# Reshaping a nanobody against a Vibrio FeoA protein

The target was a FeoA domain-containing protein from Vibrio: MSTVQPGQHYTVDKYTKEMSLDFRHRLMAMGMIPGSTFQVIRKAPLGDPIEIEVKGFLLSLRKKELSLLNISPRKL

The starting binder was a nanobody (VHH): QVQLQESGGGLVQAGGSLRLSCAASGRIDSRYAMGWFRQAPGKEREFVAAVNLRNGYGYNADSVKGRFTISRDNAKNTVSLQMNSLKPEDTAVYYCAANRRVLTEDDKYTYWGQGTQVTVSS

This is the structural model for those sequences.
Amino acid sequence: MSTVQPGQHYTVDKYTKEMSLDFRHRLMAMGMIPGSTFQVIRKAPLGDPIEIEVKGFLLSLRKKELSLLNISPRKL
Amino acid sequence: QVQLQESGGGLVQAGGSLRLSCAASGRIDSRYAMGWFRQAPGKEREFVAAVNLRNGYGYNADSVKGRFTISRDNAKNTVSLQMNSLKPEDTAVYYCAANRRVLTEDDKYTYWGQGTQVTVSS
Repeated sequence: MSTVQPGQHYTVDKYTKEMSLDFRHRLMAMGMIPGSTFQVIRKAPLGDPIEIEVKGFLLSLRKKELSLLNISPRKL
Repeated sequence: QVQLQESGGGLVQAGGSLRLSCAASGRIDSRYAMGWFRQAPGKEREFVAAVNLRNGYGYNADSVKGRFTISRDNAKNTVSLQMNSLKPEDTAVYYCAANRRVLTEDDKYTYWGQGTQVTVSS
């Protein structure tokens, strides 16, 4: 799911095999790991980058970087 | 530039406890998370625990949930991992890591310590 909506919550389902080891470790250190949830805060005017919040961190990710994760909408 | 130094590893019997510490030198502030990874022989390095340096929120991998507790001391630039109820499966080299919360390709370095051995005998 590469199209995300500001304000919505998502669950990280898994990392893709294309993800670099360094990027995976950085996501893990920020709490963005399989099973965790995050909220999309905003998208820049051109739709890229995307700002999210996870475990109290505000992270900026490009669409390309976000596409390295399999995510699904969070059920309340 | 950030340098990390682990301490507190060693040999302990199953069911025992150890406390690991990681001291950071250089400029680390609220923009960082610090945490622990581990690697056993023949296995991939795996996430153990990390703490958000802005708000102190800590989180653990499922495999250590309820047994390990991460904490920080921002005044000393240290992070500690209290490891209780240790099992032989926890045997590994434990690495301290630090990275910034802003994740772009230009800022993708994770700083690593050299590792400290934890061995849990049965």

The site centered on the target's helix from Asp22 to Met30 and its strand from Phe57 to Leu61, with adjoining loops and a second helix bearing Glu65. Initially, the nanobody's framework lay against target His25 and Met28, its CDR2 loop reached Lys55 and Phe57, and its CDR3 loop spanned the surface from Arg26 to Glu65. Numbering is sequential along each chain and follows no antibody scheme.

All structures and changes in binding described here were computed, and none was measured. Each candidate added substitutions to the working design, the best nanobody up to that point, and was compared with it.

## Candidate 1: p.Asn52Asp, p.Asn99Phe and p.Glu105Leu

Combining p.Asn52Asp in CDR2 with p.Asn99Phe and p.Glu105Leu in CDR3 gave a candidate that ranked better. Binder Asp52 stayed against target Phe57 but lost asparagine's hydrogen bond to the Lys55 backbone. Binder Phe99 kept the contact with target Arg26 and added Ala29. Binder Leu105 traded a salt bridge with target Arg62 for packing against Phe23 and Glu65, retaining its backbone hydrogen bond to the latter. Nearby, binder Leu103 gained a backbone bond with target Ser60.

Added nonpolar packing may have helped, though this comparison could not apportion credit. All three substitutions entered the working design.

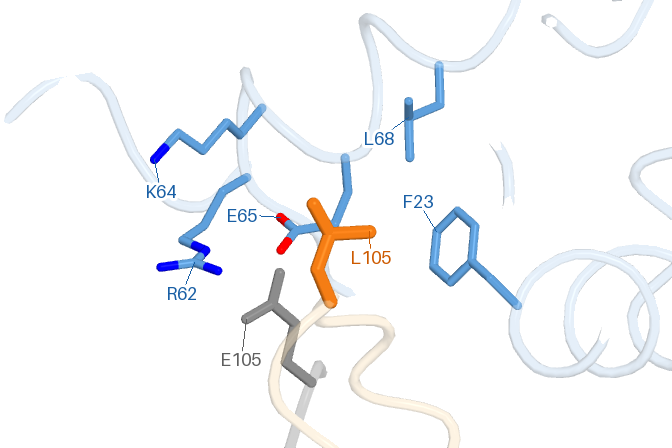
The p.Glu105Leu substitution, with the old side chain gray, the new one orange, and target Phe23, Arg62, Lys64, Glu65 and Leu68 blue. Dashes in these pictures mark polar contacts in a single prediction; the text goes by what most predictions agree on, which may be fewer bonds.

## Candidate 2: p.Tyr57Phe and p.Leu105Met

With p.Tyr57Phe in CDR2 and p.Leu105Met in CDR3, the nanobody ranked worse. The tyrosine had covered target Lys55, Gly56 and Phe57, while the leucine met Phe23 and Glu65. Removing a hydroxyl and swapping a branched side chain for a flexible one are modest changes, yet no reliable complex was predicted, leaving the cause unclear.

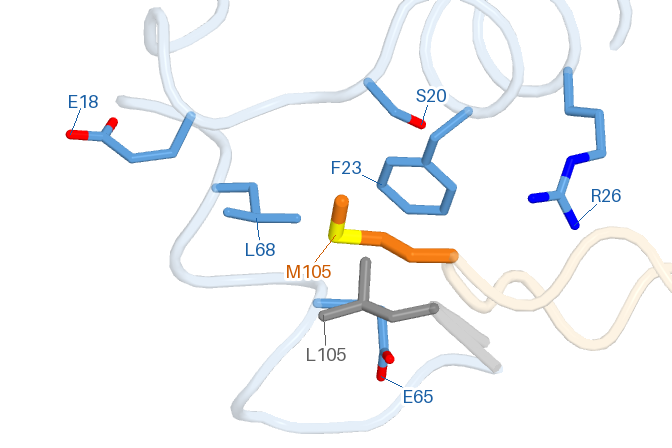
The p.Leu105Met substitution near target Phe23, Arg26, Glu65 and Leu68.

## Candidate 3: p.Tyr59Glu

On its own, p.Tyr59Glu in CDR2 ranked far worse. The tyrosine had rested against target Gly31 and Lys55, and the variant could not be placed with confidence. Glutamate might seem a natural partner for lysine, but it removed the ring and probably brought negative charge close to the backbone carbonyls at the end of the target helix.

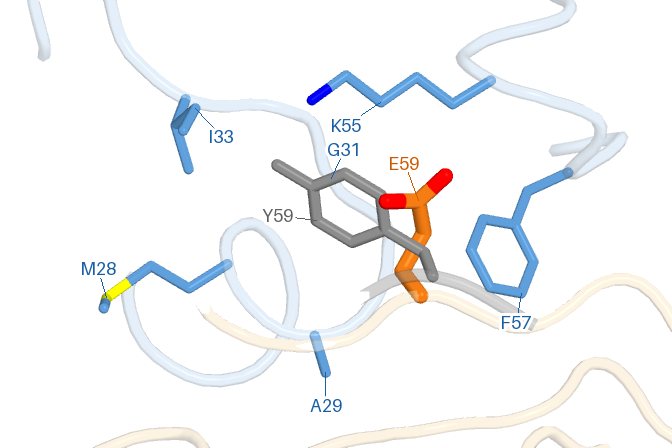
The p.Tyr59Glu substitution beside target Met28, Ala29, Gly31 and Lys55.

## Candidate 4: p.Asp52Thr and p.Tyr59Ile

The CDR2 pair p.Asp52Thr and p.Tyr59Ile ranked far worse. The aspartate had touched target Phe57, and the tyrosine Gly31 and Lys55. Both replacements branch close to the backbone and may have fitted poorly, but no dependable structure emerged to show this.

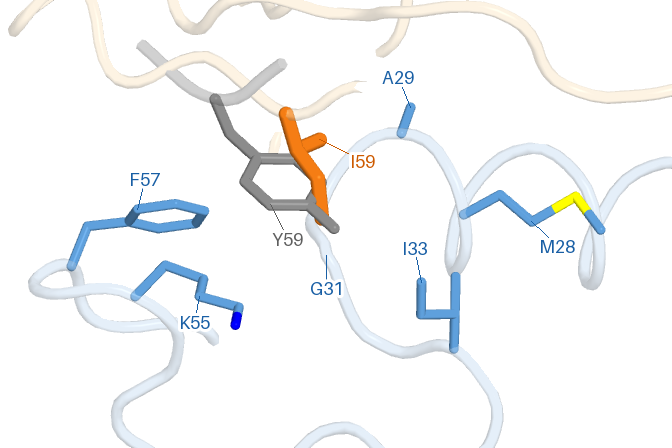
The p.Tyr59Ile substitution with target Gly31, Lys55 and Phe57.

## Candidate 5: p.Phe99Asn

Restoring a starting residue through p.Phe99Asn ranked far worse. The binder's ring had lain against target Arg26 and Ala29, and without it the binding arrangement became uncertain. This isolated one part of the first candidate and showed that phenylalanine mattered in the working design, probably because its flat, nonpolar face covered the helix as a small amide could not.

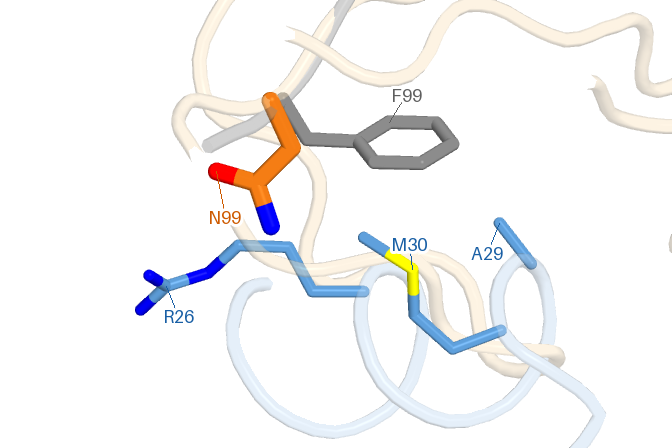
The p.Phe99Asn variant overlaid on the earlier pose, with target Arg26, Ala29 and Met30.

## Candidate 6: p.Tyr59Phe, p.Leu103His and p.Asp106Gly

Together, p.Tyr59Phe, p.Leu103His and p.Asp106Gly left the ranking about the same. Binder Phe59 preserved the contacts with target Gly31 and Lys55 and added Phe57. In CDR3, His103 gave up leucine's contact with target Phe23, but still bonded to Ser60, touched Arg62 and hydrogen-bonded to Glu65. Binder position 106 had no lasting contact in either form.

Elsewhere, binder Ala33 lost target Met30 and binder Leu105 lost target Phe23, so gains and losses may have cancelled. The working design stayed unchanged.

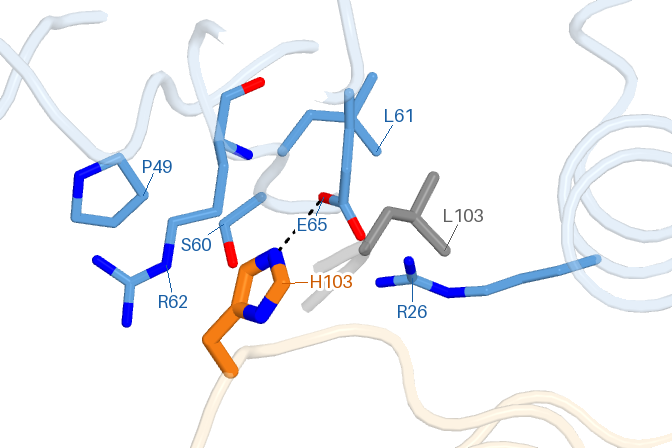
The p.Leu103His substitution near target Ser60, Arg62 and Glu65, with the old binder overlaid on the new pose.

## Candidate 7: p.Asn55Met and p.Tyr59Glu

Pairing p.Asn55Met with p.Tyr59Glu in CDR2 ranked worse. Binder Asn55 had hydrogen-bonded to the backbone of target Gly56, a role methionine's side chain is poorly suited to, and glutamate again replaced the ring beside target Gly31 and Lys55. The predicted complex was too uncertain to reveal new contacts.

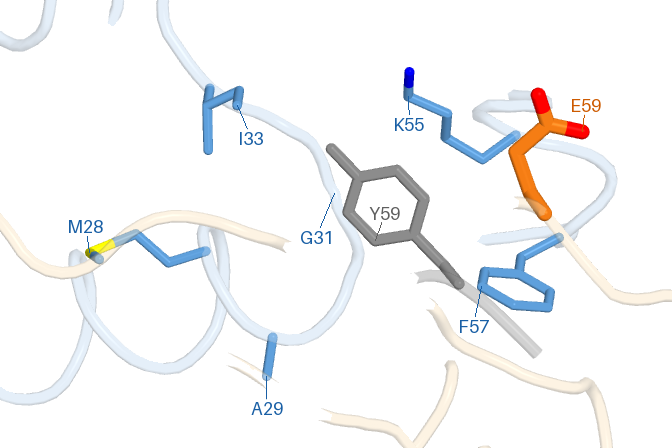
The p.Tyr59Glu substitution among target Ala29, Gly31, Ile33 and Lys55.

## Candidate 8: p.Phe99Trp, p.Arg100Tyr and p.Leu103Tyr

A CDR3 carrying p.Phe99Trp, p.Arg100Tyr and p.Leu103Tyr ranked far worse. Previously, the phenylalanine had covered target Arg26 and Ala29, the arginine had grazed Met30, and the leucine had met Phe23 and Ser60. Three bulky aromatic replacements may have crowded the loop, although there was no trustworthy pose in which to check.

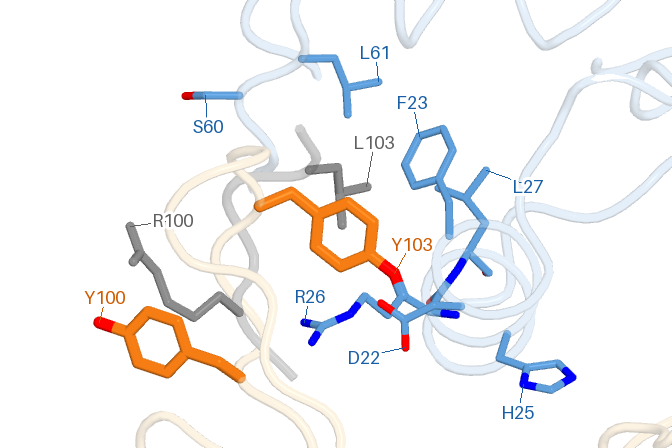
The p.Leu103Tyr and p.Arg100Tyr substitutions near target Phe23, Arg26 and Ser60.

## Candidate 9: p.Arg54Ser, p.Arg101Thr and p.Tyr109Asp

The candidate with p.Arg54Ser, p.Arg101Thr and p.Tyr109Asp ranked worse. Binder Arg54 in CDR2 had leaned on target Leu58. Binder Arg101 in CDR3 had linked target helix and strand, touching Met30 and hydrogen-bonding to the backbones of Leu58 and Ser60. Binder Tyr109 had no persistent partner. Shortening the arginines plausibly cost packing, but the variant's placement remained unresolved.

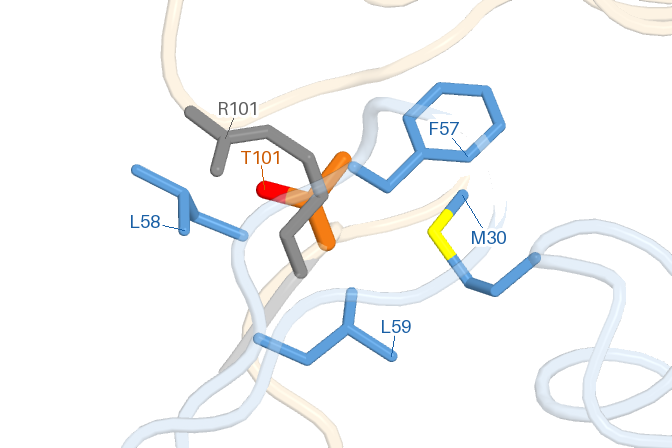
The p.Arg101Thr substitution with target Met30, Phe57, Leu58 and Leu59.

## Candidate 10: p.Phe99Asn and p.Arg101Gly

Introducing p.Phe99Asn alongside p.Arg101Gly made the design rank far worse. CDR3 lost both the ring over target Arg26 and Ala29 and the long side chain by Met30 and Leu58, and no convincing complex emerged. Because the asparagine alone had already been very costly, glycine's share was unknown.

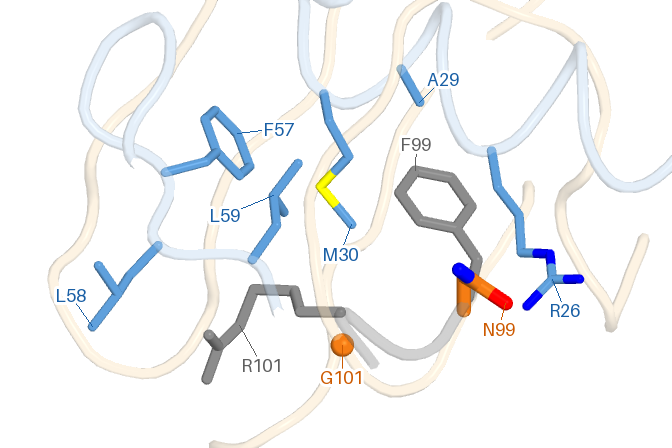
The p.Arg101Gly and p.Phe99Asn substitutions overlaid on the earlier pose, near target Arg26, Met30 and Leu58.

## Candidate 11: p.Arg54Met and p.Arg101Leu

Exchanging two arginines through p.Arg54Met and p.Arg101Leu ranked worse. Nonpolar side chains could in principle preserve the packing against target Leu58 and Met30, but they offer neither arginine's charge nor its hydrogen-bond donors. Hydrophobic bulk alone seemed insufficient at one or both positions, though the new contacts could not be established.

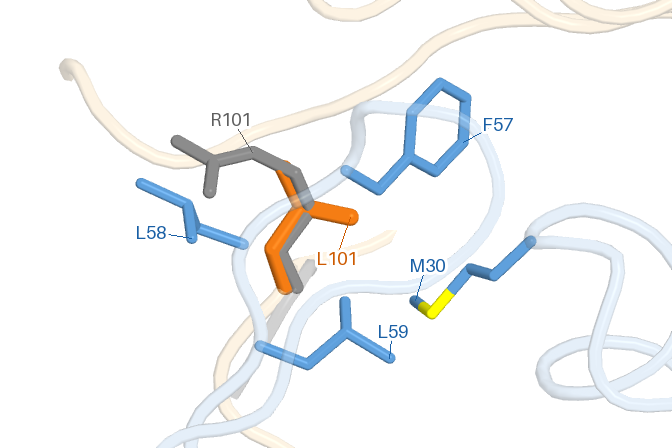
The p.Arg101Leu substitution beside target Met30, Leu58 and Leu59.

## Candidate 12: p.Phe99Asp

The single substitution p.Phe99Asp ranked far worse. Target Arg26 might have offered aspartate a salt bridge, but the prediction gave no credible pose. As with asparagine, the likely problem was losing the broad ring against target Arg26 and Ala29. Arginine can be a packing surface as well as a charge.

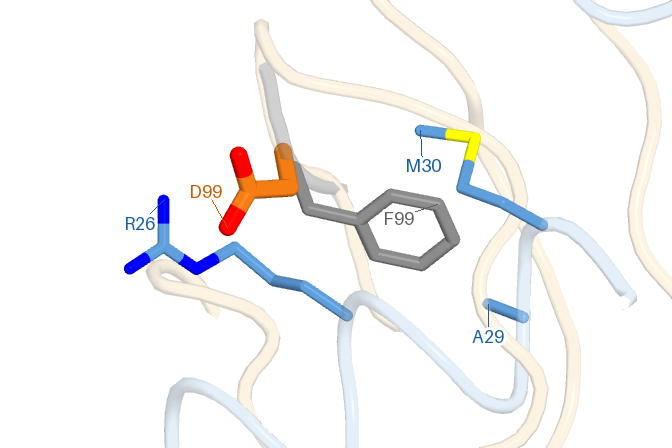
The p.Phe99Asp variant superimposed on the earlier pose, with target Arg26, Ala29 and Met30.

## Candidate 13: p.Ala33Val, p.Asp52Asn and p.Phe99Asp

With p.Ala33Val, p.Asp52Asn and p.Phe99Asp, one in each CDR, the candidate ranked far worse. The alanine had contacted target Met30 and the original aspartate Phe57, but their replacements could not be located reliably on the target. Losing binder Phe99 could account for the outcome, so little was learned about the other two.

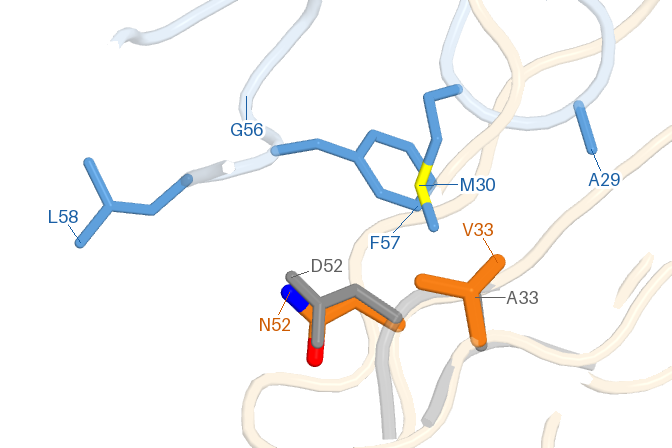
The p.Asp52Asn and p.Ala33Val substitutions overlaid on the earlier pose, near target Met30, Phe57 and Leu58.

## Candidate 14: p.Tyr57Ser

On its own, p.Tyr57Ser in CDR2 ranked far better. The tyrosine had spread across target Lys55, Gly56 and Phe57, whereas serine sat against Gly56 and hydrogen-bonded to its backbone. Binder Ala50 also gained contact with target Phe57, and binder Asp52 a hydrogen bond to the backbone of target Leu58.

A short polar side chain apparently let CDR2 settle more snugly against the target's loop and strand. This candidate became the working design.

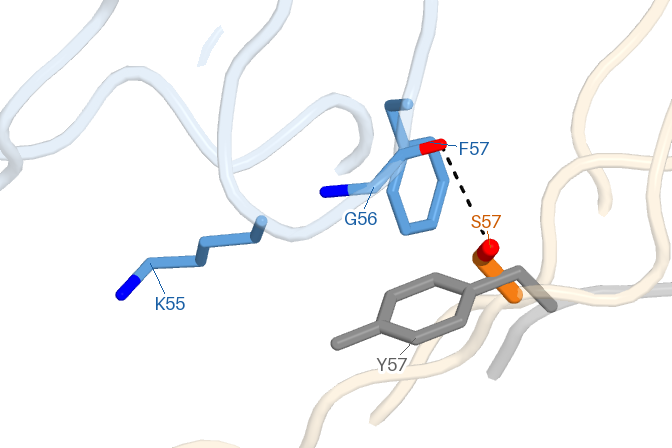
The p.Tyr57Ser substitution beside target Lys55, Gly56 and Phe57.

## Candidate 15: p.Asn55Tyr, p.Leu103Asp and p.Asp107Glu

The combination of p.Asn55Tyr, p.Leu103Asp and p.Asp107Glu ranked far worse. Binder Tyr55 exchanged a hydrogen bond to target Gly56 for contact with Leu58. Binder Leu103 had nestled among target Phe23, Met30 and Leu59 while bonding to Ser60, but aspartate only brushed Ser60. Binder Glu107 made no stable contact, whereas its predecessor had sat near the like-charged target Asp22.

Hydrogen bonds from binder Asp52 to target Leu58 and from binder Arg101 to target Ser60 also disappeared. These losses probably outweighed any relief from charge repulsion.

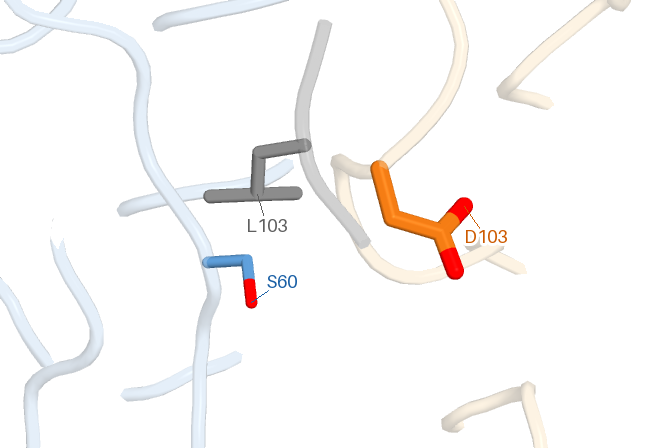
The p.Leu103Asp substitution by target Ser60, with the old binder overlaid on the new pose.

## Candidate 16: p.Ala50Ser, p.Arg101His and p.Leu103Gln

After p.Ala50Ser, p.Arg101His and p.Leu103Gln, the nanobody ranked worse. In CDR2, Ser50 gained a hydrogen bond to the backbone of target Ala29 but lost contact with Phe57. Binder His101 kept target Met30 and the Ser60 backbone bond, yet touched Leu58 without bonding to it. Binder Gln103 left leucine's nonpolar patch and merely skimmed target Ser60 and Arg62. Binder Ser57 and Thr104 lost hydrogen bonds too, suggesting a generally looser fit.

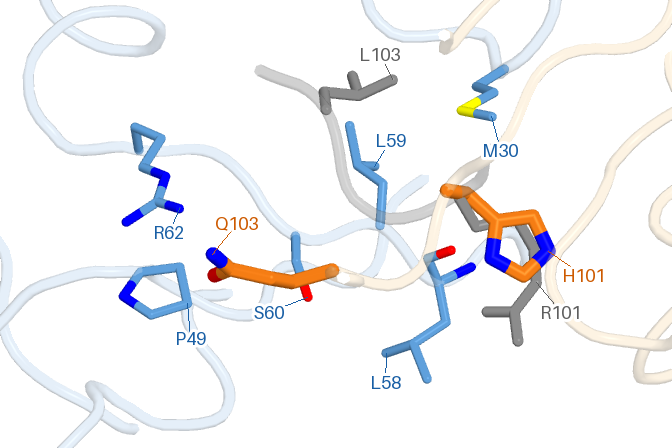
The p.Leu103Gln and p.Arg101His substitutions near target Met30, Leu58 and Ser60, with the old binder overlaid on the new pose.

## Candidate 17: p.Tyr59Arg and p.Thr110Ser

Pairing p.Tyr59Arg with p.Thr110Ser ranked better. Binder Arg59 retained tyrosine's current contacts with target Gly31, Lys55 and Phe57 and its hydrogen bond to the Met28 backbone, and it added a bond to the Ala29 backbone. In CDR3, Ser110 lightly touched target Asp22 and Arg26, where threonine had grazed Arg26. Binder Ser57 also reached target Phe57.

Arginine suits the exposed carbonyls at a helix's end, making it the likelier contributor, although it was not tested alone. Both substitutions were carried forward.

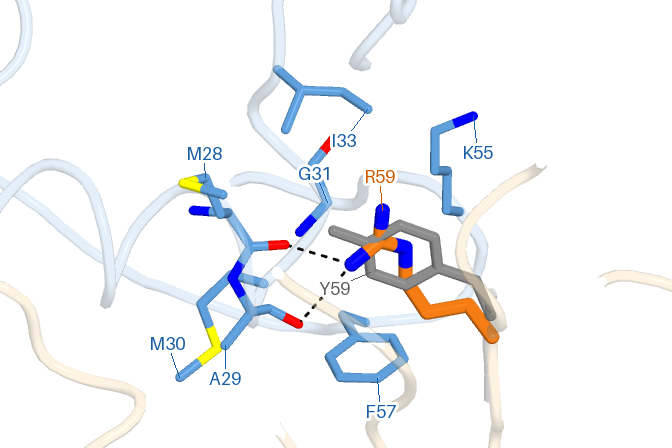
The p.Tyr59Arg substitution with target Met28, Ala29, Gly31, Lys55 and Phe57.

## Candidate 18: p.Arg54Gly and p.Arg59Lys

A CDR2 bearing p.Arg54Gly and p.Arg59Lys ranked far worse. Glycine lost the contact with target Leu58. Lysine still touched target Gly31 and Phe57, but no longer met Lys55 or bonded to Met28 and Ala29. Keeping the positive charge thus did not preserve arginine's interactions, though either substitution could have driven the drop.

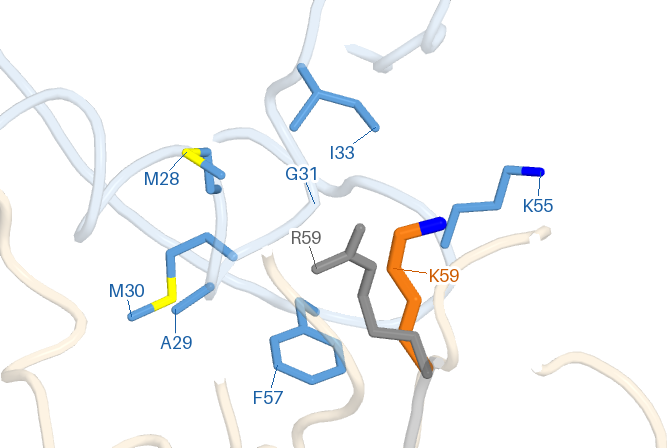
The p.Arg59Lys substitution near target Met28, Ala29, Gly31 and Phe57.

## Candidate 19: p.Arg101Tyr and p.Ser110Thr

Together, p.Arg101Tyr and p.Ser110Thr ranked far worse. The arginine had engaged target Met30, Leu58 and Ser60, while the serine only brushed Asp22 and Arg26. The variant had no well-defined pose. Since earlier working designs had carried the threonine, suspicion fell mainly on the rigid tyrosine ring.

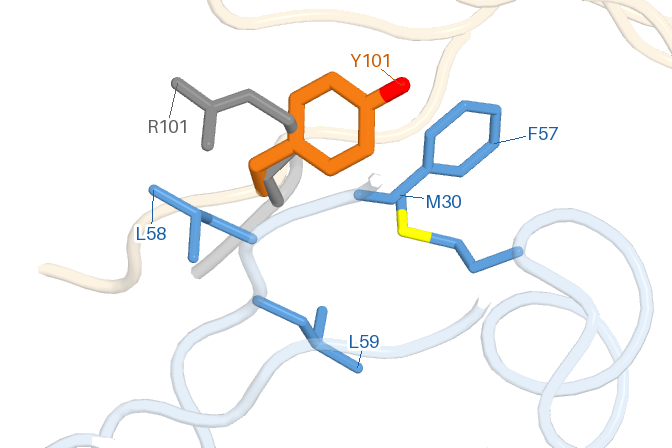
The p.Arg101Tyr substitution beside target Met30, Phe57, Leu58 and Leu59.

## The final design

Candidate 17 was the best overall: QVQLQESGGGLVQAGGSLRLSCAASGRIDSRYAMGWFRQAPGKEREFVAAVDLRNGSGRNADSVKGRFTISRDNAKNTVSLQMNSLKPEDTAVYYCAAFRRVLTLDDKYSYWGQGTQVTVSS

It carried p.Asn52Asp, p.Tyr57Ser, p.Tyr59Arg, p.Asn99Phe, p.Glu105Leu and p.Thr110Ser. It ranked far better than the starting nanobody, and its interface was predicted with confidence.

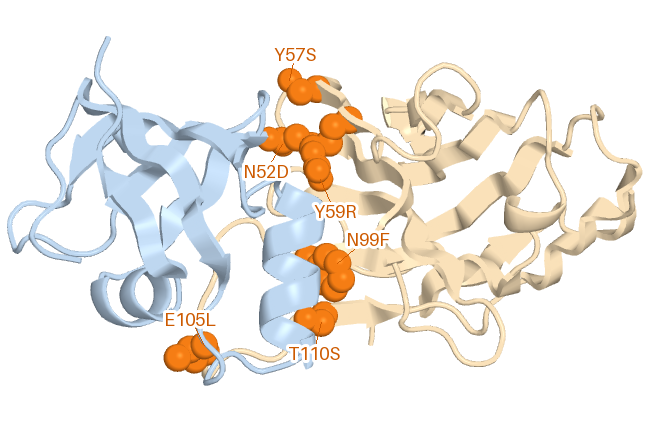
The whole final complex, with the target pale blue, the binder pale orange and side chains that differ from the start as orange spheres.

## What this target wants from a binder

Along the target helix, the predictions favored nonpolar cover. The clearest case was binder Phe99, against target His25, Arg26 and Ala29, supported by unchanged framework residues Phe37, Phe47 and Trp112. Binder Leu103 and Leu105 covered the patch around target Phe23, although histidine at 103 was tolerated in one combination.

Elsewhere, they favored hydrogen bonds to the target's backbone. Small, polar Ser57 on the binder, the only gain made by a lone substitution, bonded to target Gly56, as did binder Asn55. Binder Asp52 and Arg101 held the target strand, while binder Arg59 met the end of the helix. The evidence for these supporting residues came from combined changes and was less certain.

The predictions argued most directly against asparagine or aspartate at binder position 99 and glutamate at 59, even with positive target residues nearby. Every candidate that replaced binder Arg54 or Arg101, or put aspartate, glutamine or tyrosine at 103, also ranked worse, always alongside other substitutions. The favored binder kept a phenyl ring on the helix, a small polar residue by the target's Gly56 loop, and long hydrogen-bond donors within reach of exposed backbone.